# Designing a nanobody against a Pseudomonas CesT family protein

The target is a Pseudomonas protein of the Tir chaperone (CesT) family.

Target sequence: MNLSLELRKRCGLYRSLAPPDPLDALQHCLLDDLRIAVERREDRLHLLTLDGDPCTLEYADGYRVSRALQGVGHIAVRHWQQLNLSLCRSHMSIDCQETTPVVRGLIRPAHSPEQVLRELTTFFNLSSAAKHSAD

Starting nanobody binder, numbered sequentially along the chain: EVQLVESGGGLVQPGGSLTLSCAASGFTFSDYDMAWYRQAPGKKRELVAAISSGGSTNYMDSVKGRFTISRDNAKNSVYLQMNSLRAEDTAVYYCARVNLELQLIASWGQGTLVTVSS

Structure prediction before any mutation:
């Protein structure tokens, strides 16, 4: 055992490779484990839901996911305010100021890609419920 | 690399039948959920039928009892048997690889046209 290596790790002297790009790690998990064709453009991953909603993922102090709800008509201000109240407990929001509503979520940094995937599943379940309630 | 090639489309009279086929390559077919979508002129692409990797099936309401989705993992193929066709079934039909748990489309093909016309 090289004691010098252990001390470098404990004292922060261990030279790390450049930190892995968090989007790159998630992209490989989506491609390699789930075989989802995800397109990366600059610092964003682009995805498409079963019902055709475009989604993006980016990393800025956590994963930020957005989903544009295609085919949703006008949402009354009272209704989307109620949706935002219910979504905020899951670190999500809905923006209905544009003609296409956008649901956004924040996934805090996690220990593993599996934890991030579970949070993404929750995001898609909740955003789908919001989409159907606005019909 | 992923390829989905649809075939079997054509012109058919109301009440007729067609079988669509989708040949898949570039991935481990038996591990994936598959689906058929359709898009009529001026309408949104809609999910018609899905079949999970385990063989469970789901259908849109308007095609239940008339359409049957099936898969043959040995041939890397998915099929859509369409019976009792109606004019509203006229559309381009697309084969798709999907992930039903994450609710995401992974890829789809170029489509095959089905026209139901008297």
């Amino acid at each position: 055992m090289n004691l010098s290596l252990e001390l470098r790790k404990r004292c922060g002297l261990y030279r790390s490779l450049a930190p892995p790009d968090p989007l790159d790690a998630l992209q490989h998990c989506l491609l390699d484990d789930l075989r989802i064709a995800v397109e990366r453009r600059e610092d964003r991953l682009h995805l498409l839901t079963l019902d055709g909603d475009p989604c993006t993922l980016e990393y800025a102090d956590g994963y930020r996911v957005s989903r544009a709800l295609q085919g949703v008509g006008h949402i009354a201000v009272r209704h989307w305010q109620q949706l935002n109240l219910s979504l905020c407990r899951s670190h999500m929001s809905i923006d209905c100021q544009e003609t296409t509503p956008v649901v956004r979520g924040l996934i805090r940094p996690a220990h593993s890609p599996e934890q991030v995937l579970r949070e993404l599943t929750t995001f898609f379940n909740l955003s789908s419920a919001a989409k159907h309630s606005a019909d | 690399e992923v390829q989905l090639v649809e075939s079997g489309g054509g012109l058919v009279q109301p009440g007729g039948s067609l079988t669509l086929s989708c040949a898949a390559s570039g991935f481990t077919f038996s591990d994936y959920d598959m689906a058929w979508y359709r898009q009529a002129p001026g309408k949104k692409r809609e999910l018609v039928a899905a079949i999970s990797s385990g063989g469970s099936t789901n259908y849109m309401d308007s095609v239940k009892g008339r359409f049957t989705i099936s898969r043959d993992n040995a041939k890397n193929s998915v099929y859509l048997q369409m019976n009792s066709l109606r004019a509203e079934d006229t559309a381009v039909y697309y084969c798709a690889r999907v992930n039903l748990e994450l609710q995401l489309i992974a890829s789809w093909g170029q489509g095959t046209l089905v026209t139901v016309s008297s």

All structures and outcomes here are computed predictions, not experimental measurements.

## CDR3 and the target's helical face

Is L to H at position 102 of the binder worth making? Probably not; binding is predicted to fall sharply. In the starting binder, L102 of the CDR3 loop rests against T121 on a target helix. With the more polar histidine, no reliable bound arrangement emerges, which suggests that this spot prefers a hydrophobic side chain.

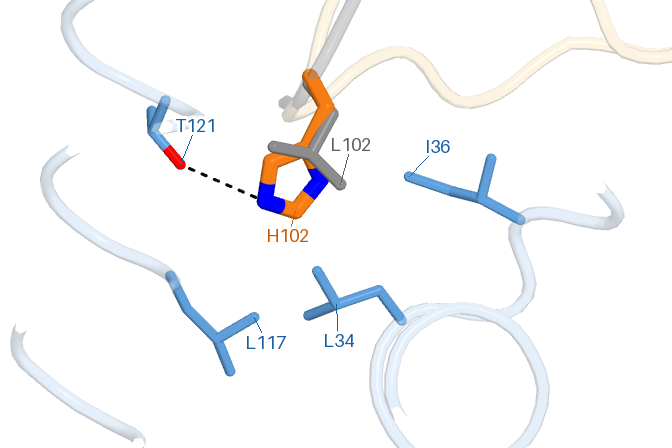
L to H at position 102, with the old side chain gray, the new one orange, and target residues L34, I36, L117 and T121 blue. Each close-up shows one of several predicted models, with close polar atoms joined by dashes; some don't hold up in repeat predictions, and the text doesn't count them.

Is the effect of L to E at position 104 on affinity positive, negative, or null? Strongly negative, by prediction. This CDR3 leucine nestles against target I36, T49 and F124. The variant cannot be placed with confidence, plausibly because burying a charge among these largely nonpolar neighbors is costly.

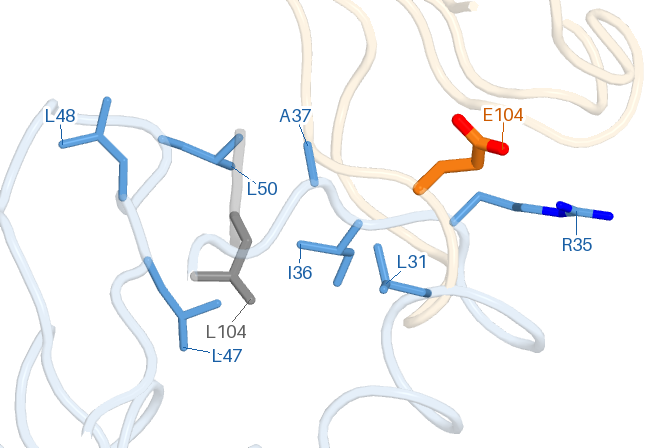
L to E at position 104, overlaid on the earlier pose, with target I36, L47 and L48.

Is binding lower or higher after L to N at position 102? Much lower, the prediction says. Asparagine is close to leucine in size, but offers a polar amide where hydrocarbon met target T121. As with histidine, the complex becomes uncertain, hinting that size alone is not enough.

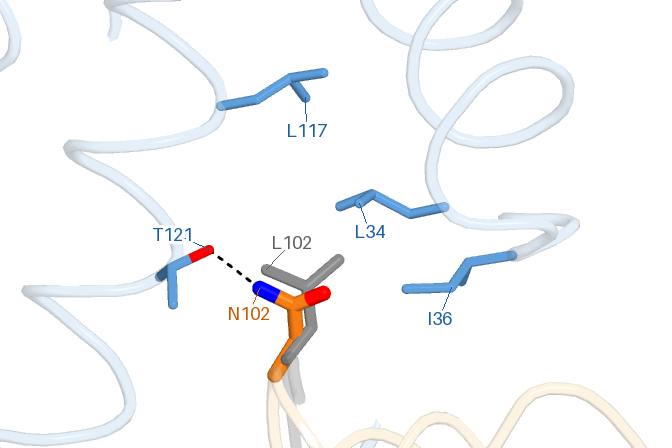
L to N at position 102, with target L34, I36, L117 and T121.

In which direction does Q to M at position 103 shift affinity? Downward; predicted affinity drops. Q103 in CDR3 lies against target L50, pairs with its backbone, and hydrogen bonds to target N125 and S128. Methionine has similar reach but no amide, which may be why it yields no dependable pose. The starting binder remains the parent sequence, the best so far and the base for the next edit.

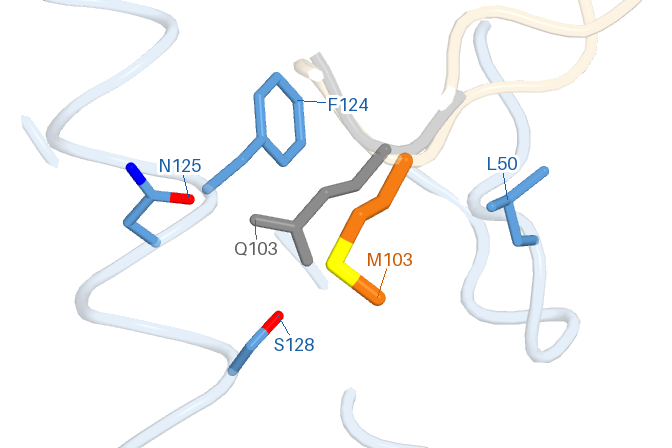
Q to M at position 103, with target L50, F124, N125 and S128.

## CDR3 along the target's strand

Would I to Q at position 105 be worthwhile? Probably, yes. A gain in binding is predicted. I105 in CDR3 makes a backbone hydrogen bond with target L48 and leans on T49 and L50. Glutamine keeps all of this, adds packing against target L48, and hydrogen bonds to the backbone of T49. The binder's framework Y37 also settles against target L50.

An amide can satisfy exposed backbone groups along a strand, as isoleucine's side chain cannot, and this may explain the gain. Q105 joins the parent sequence.

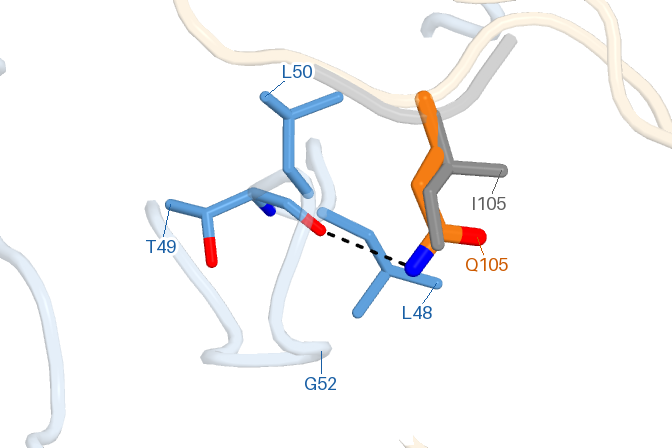
I to Q at position 105, with target L48, T49, L50 and G52.

## CDR1 and the middle of CDR3

Does D to N at position 31 have a positive, negative, or null effect? Negative for predicted affinity, so D31 stays. This CDR1 aspartate only grazes target M1, and the neutral asparagine has no lasting contact. Such sparse contacts do not explain the loss.

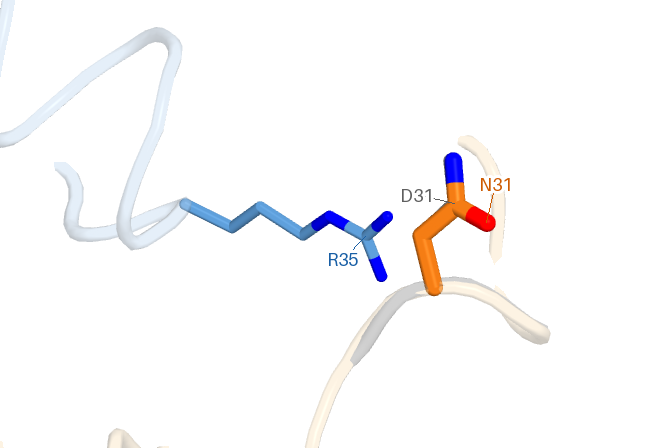
D to N at position 31, with the old binder overlaid on the new pose and target R35 drawn.

Does binding end up lower or higher with Q to I at position 103? Far lower, as modelled. In the current parent sequence, Q103 touches target F124 as well as L50, while still bonding to N125 and S128. Isoleucine's side chain cannot form hydrogen bonds, a likely reason that no convincing complex appears.

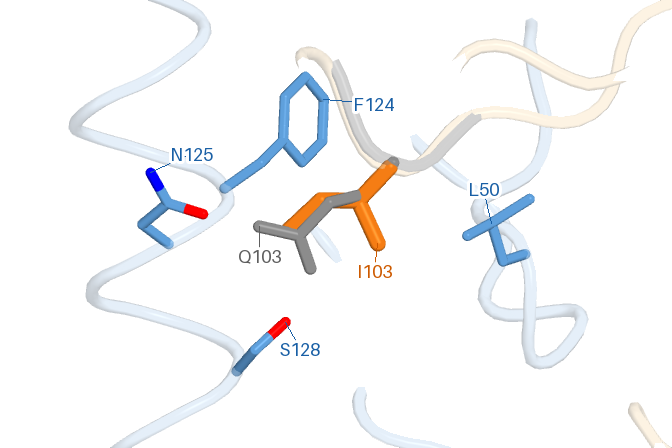
Q to I at position 103, with target L50, F124, N125 and S128.

Which way does L to G at position 102 move affinity? Downward; a steep drop is expected. The leucine now covers target L120 and T121. Glycine removes that side chain and may loosen the loop, and the binder's placement becomes unreliable. Together with histidine and asparagine, it points to a need for hydrophobic bulk.

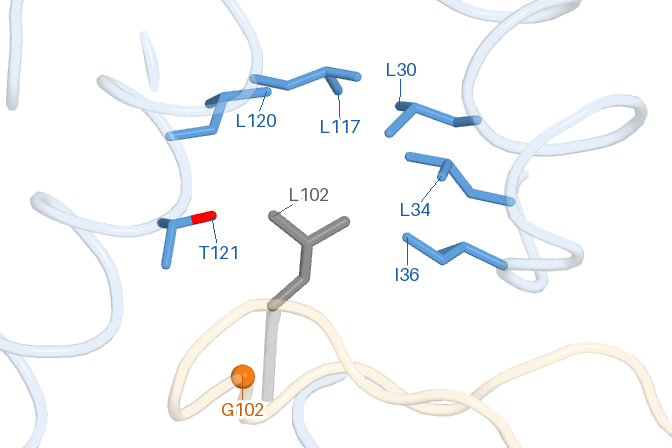
L to G at position 102, with target L117, L120 and T121.

Is Q to V at position 103 worth a try? Probably not; a large loss of binding is predicted. Valine is short, branched and nonpolar, so it cannot reproduce glutamine's bonds to target N125 and S128. Its own contacts are too uncertain to read, and the parent sequence keeps Q103.

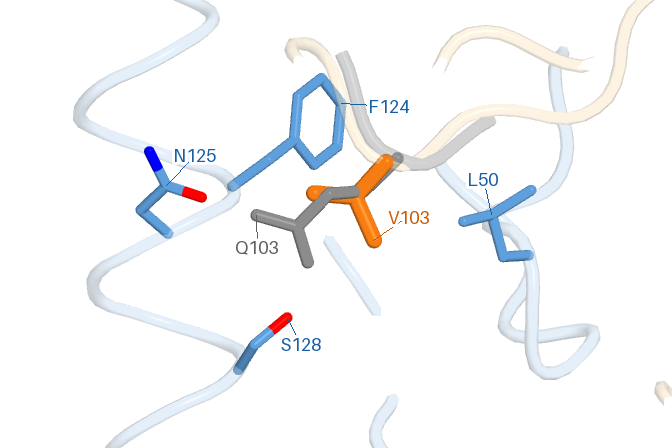
Q to V at position 103, with target L50, F124, N125 and S128.

Is Y to E at position 32 positive, negative, or null for affinity? Positive, with a large predicted gain. The CDR1 tyrosine lies against target R35, whereas glutamate forms a salt bridge with target R10. Elsewhere, binder E101 gains contact with target L7, and binder L102 with target L117.

Pairing opposite charges probably anchors CDR1 better than the aromatic contact does, and the added CDR3 packing may help. E32 is carried forward alongside Q105.

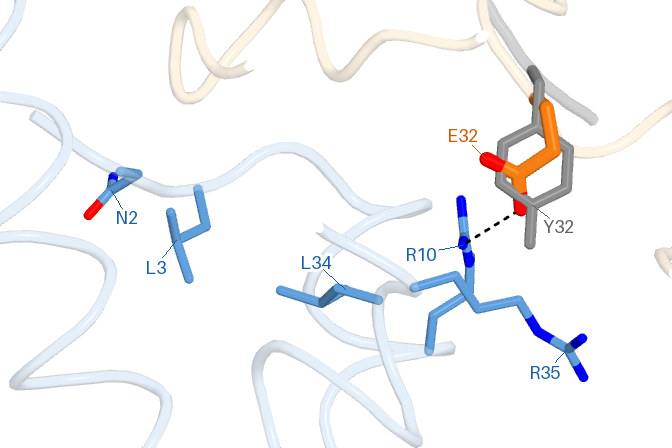
Y to E at position 32, with target N2, L3, R10, L34 and R35.

On this new parent sequence, is binding lower or higher after Q to I at position 103? Again it is predicted to be much lower. Glutamine still meets target L50, F124, N125 and S128, and isoleucine again leaves the pose unresolved. The CDR1 salt bridge apparently cannot compensate.

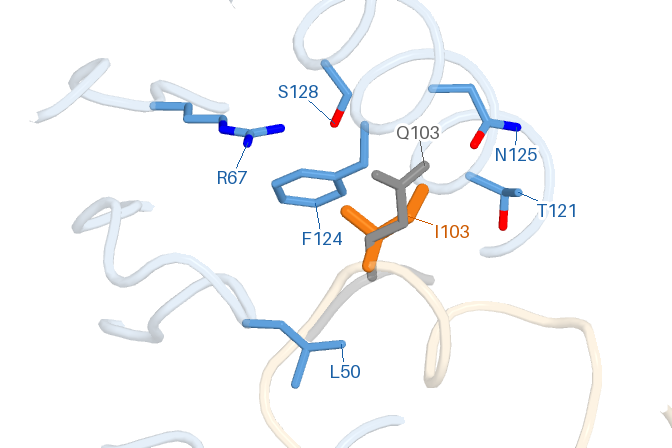
Q to I at position 103, with target L50, T121, F124, N125 and S128.

## CDR3 around target I36 and L50

In which direction does L to D at position 104 push affinity? Downward, and by a wide predicted margin. L104 now sits among target I36, L47, T49 and F124. Like glutamate, aspartate gives no trustworthy pose, consistent with a greasy pocket that cannot repay the cost of stripping water from a charge.

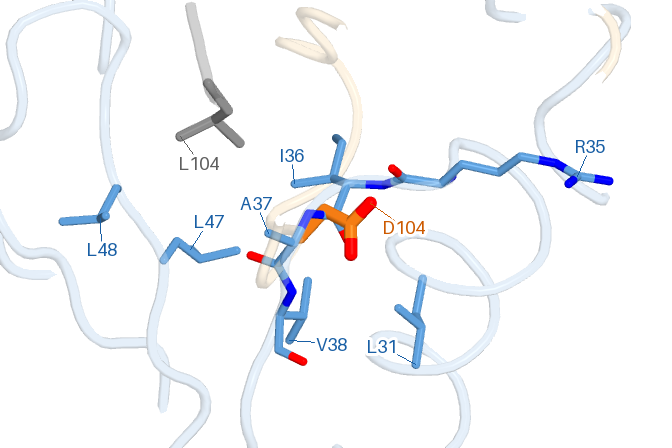
L to D at position 104, overlaid on the earlier pose, with target I36, A37, L47 and L48.

Is A to G at position 106 worth making? Probably, yes; binding is expected to improve. Both residues, late in CDR3, only brush target R35, I36 and A37, while binder L102 shifts its contact from target L117 to L120. These contacts offer no clear explanation. Glycine may ease crowding or permit a more comfortable backbone shape. This step adds G106 to the parent sequence.

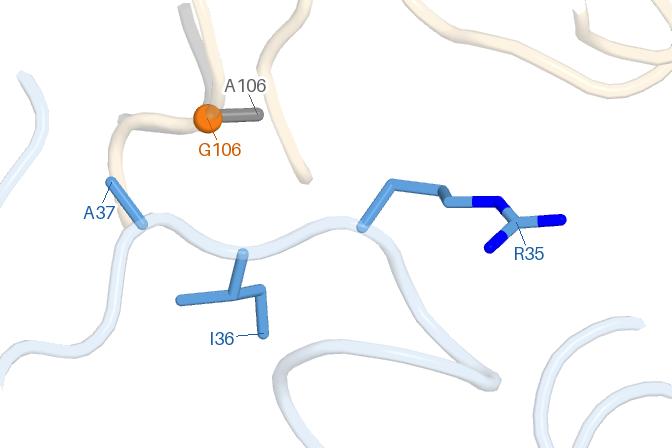
A to G at position 106, with target R35, I36 and A37.

Is the effect of L to W at position 104 positive, negative, or null? Negative; computed affinity falls a long way. Tryptophan retains leucine's partners and also reaches target L30 and L120, while binder D31 gains a backbone hydrogen bond to target R10. However, binder L102 loses target L120 and T121 and meets L117 instead. The large ring seems to displace its neighbor from a useful seat.

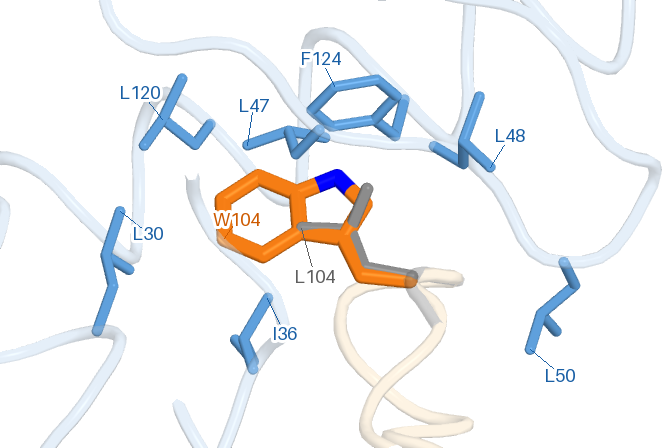
L to W at position 104, with target L30, I36, L47, L120 and F124.

Is binding lower or higher after L to G at position 100? Much lower in the prediction. This CDR3 leucine presses against target L50, which glycine scarcely reaches. Lost hydrophobic contact is a likely cause, perhaps compounded by a floppier loop.

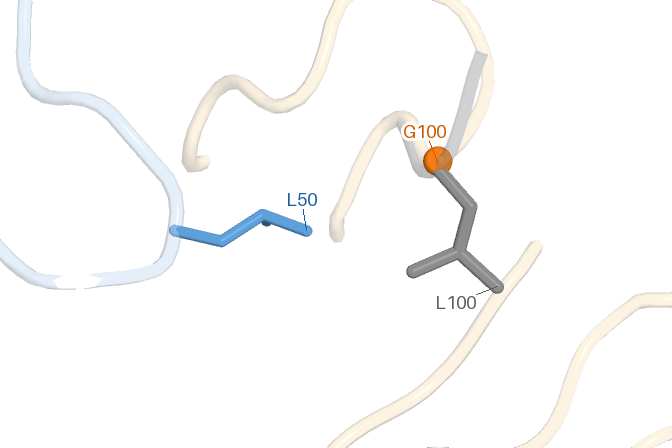
L to G at position 100, with target L50.

Which way does L to V at position 104 shift affinity? Downward, though the predicted loss is smaller than for the other replacements here. Valine keeps target I36, L47 and F124 but loses T49. Its chemistry appears to suit the pocket, while its reach falls short. L104 stays.

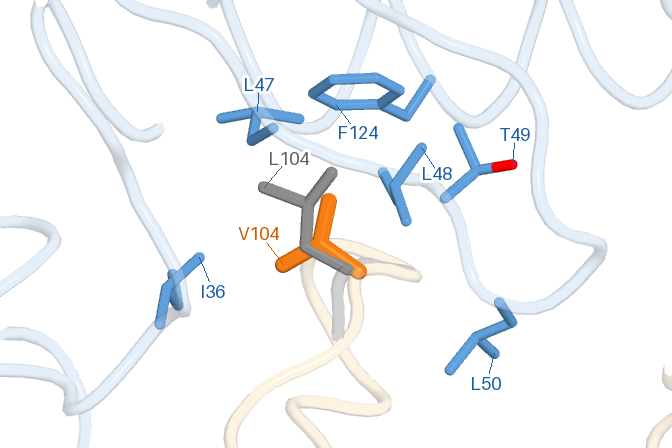
L to V at position 104, with target I36, L47, T49 and F124.

Would G to Y at position 106 pay off? Probably not; binding is predicted to weaken greatly. Tyrosine presses on target I36, which glycine only skims, but binder L104 loses its own contact with I36. Binder R97 moves away from target R35, binder D31 forms a salt bridge with that arginine, and binder W108 meets target L48. The added bulk may disturb CDR3 more than these new contacts can repay.

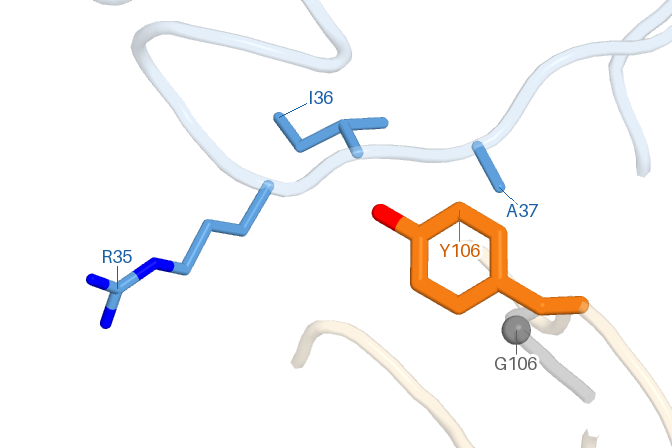
G to Y at position 106, with target R35, I36 and A37.

Is G to D at position 106 positive, negative, or null for affinity? Strongly negative, as computed. Aspartate contacts target R35 and I36 and hydrogen bonds to the backbone of A37. Binder E101 gains contact with target L3, and binder Q105 with target T49, but Q105 loses the backbone pairing it has with target A37 in the parent sequence. A side chain here may obstruct the close approach of the backbones, and G106 stays.

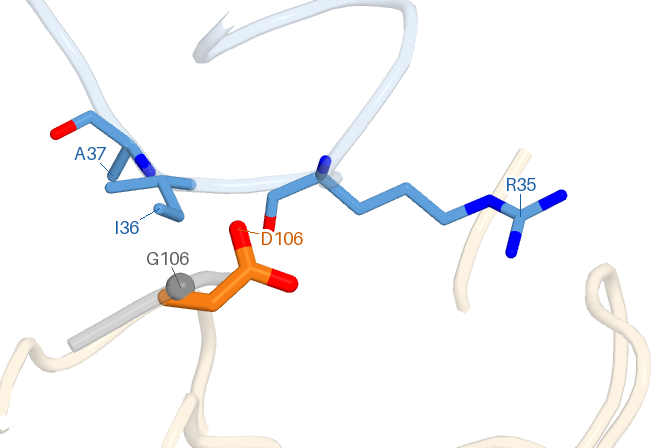
G to D at position 106, with target R35, I36 and A37.

## The whole interface

The best design combines Y to E at position 32, I to Q at position 105 and A to G at position 106. It is predicted to bind far better than the starting binder, with a confidently modelled interface.

Final sequence: EVQLVESGGGLVQPGGSLTLSCAASGFTFSDEDMAWYRQAPGKKRELVAAISSGGSTNYMDSVKGRFTISRDNAKNSVYLQMNSLRAEDTAVYYCARVNLELQLQGSWGQGTLVTVSS

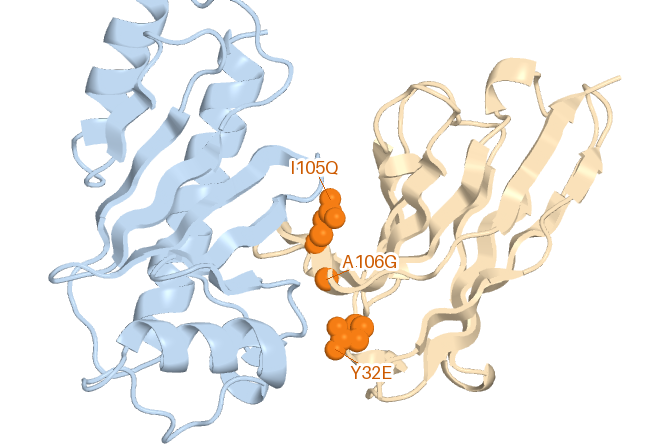
The whole final complex, with the target pale blue, the binder pale orange, and side chains that differ from the start as orange spheres.

The predictions favor an interface carried by CDR3, with leucines on the target's hydrophobic surfaces: binder L100 on target L50, binder L102 on target L120 and T121, and binder L104 among target I36, L47, T49 and F124. They also favor glutamine at binder positions 103 and 105. The former hydrogen bonds to target N125 and S128, the latter to the backbone of T49, and their own backbones pair with target L50, L48 and A37. Around this core, the preferred binder residues are glutamate at 32, within reach of target R10, aspartate at 31 and glycine at 106.

In the binder, the predictions argue against polar residues at 102, glycine at 100 or 102, nonpolar replacements at 103, acidic, larger or smaller residues at 104, and added bulk at 106. Extra contacts appear to be a poor trade when they displace the existing leucine packing or backbone pairing.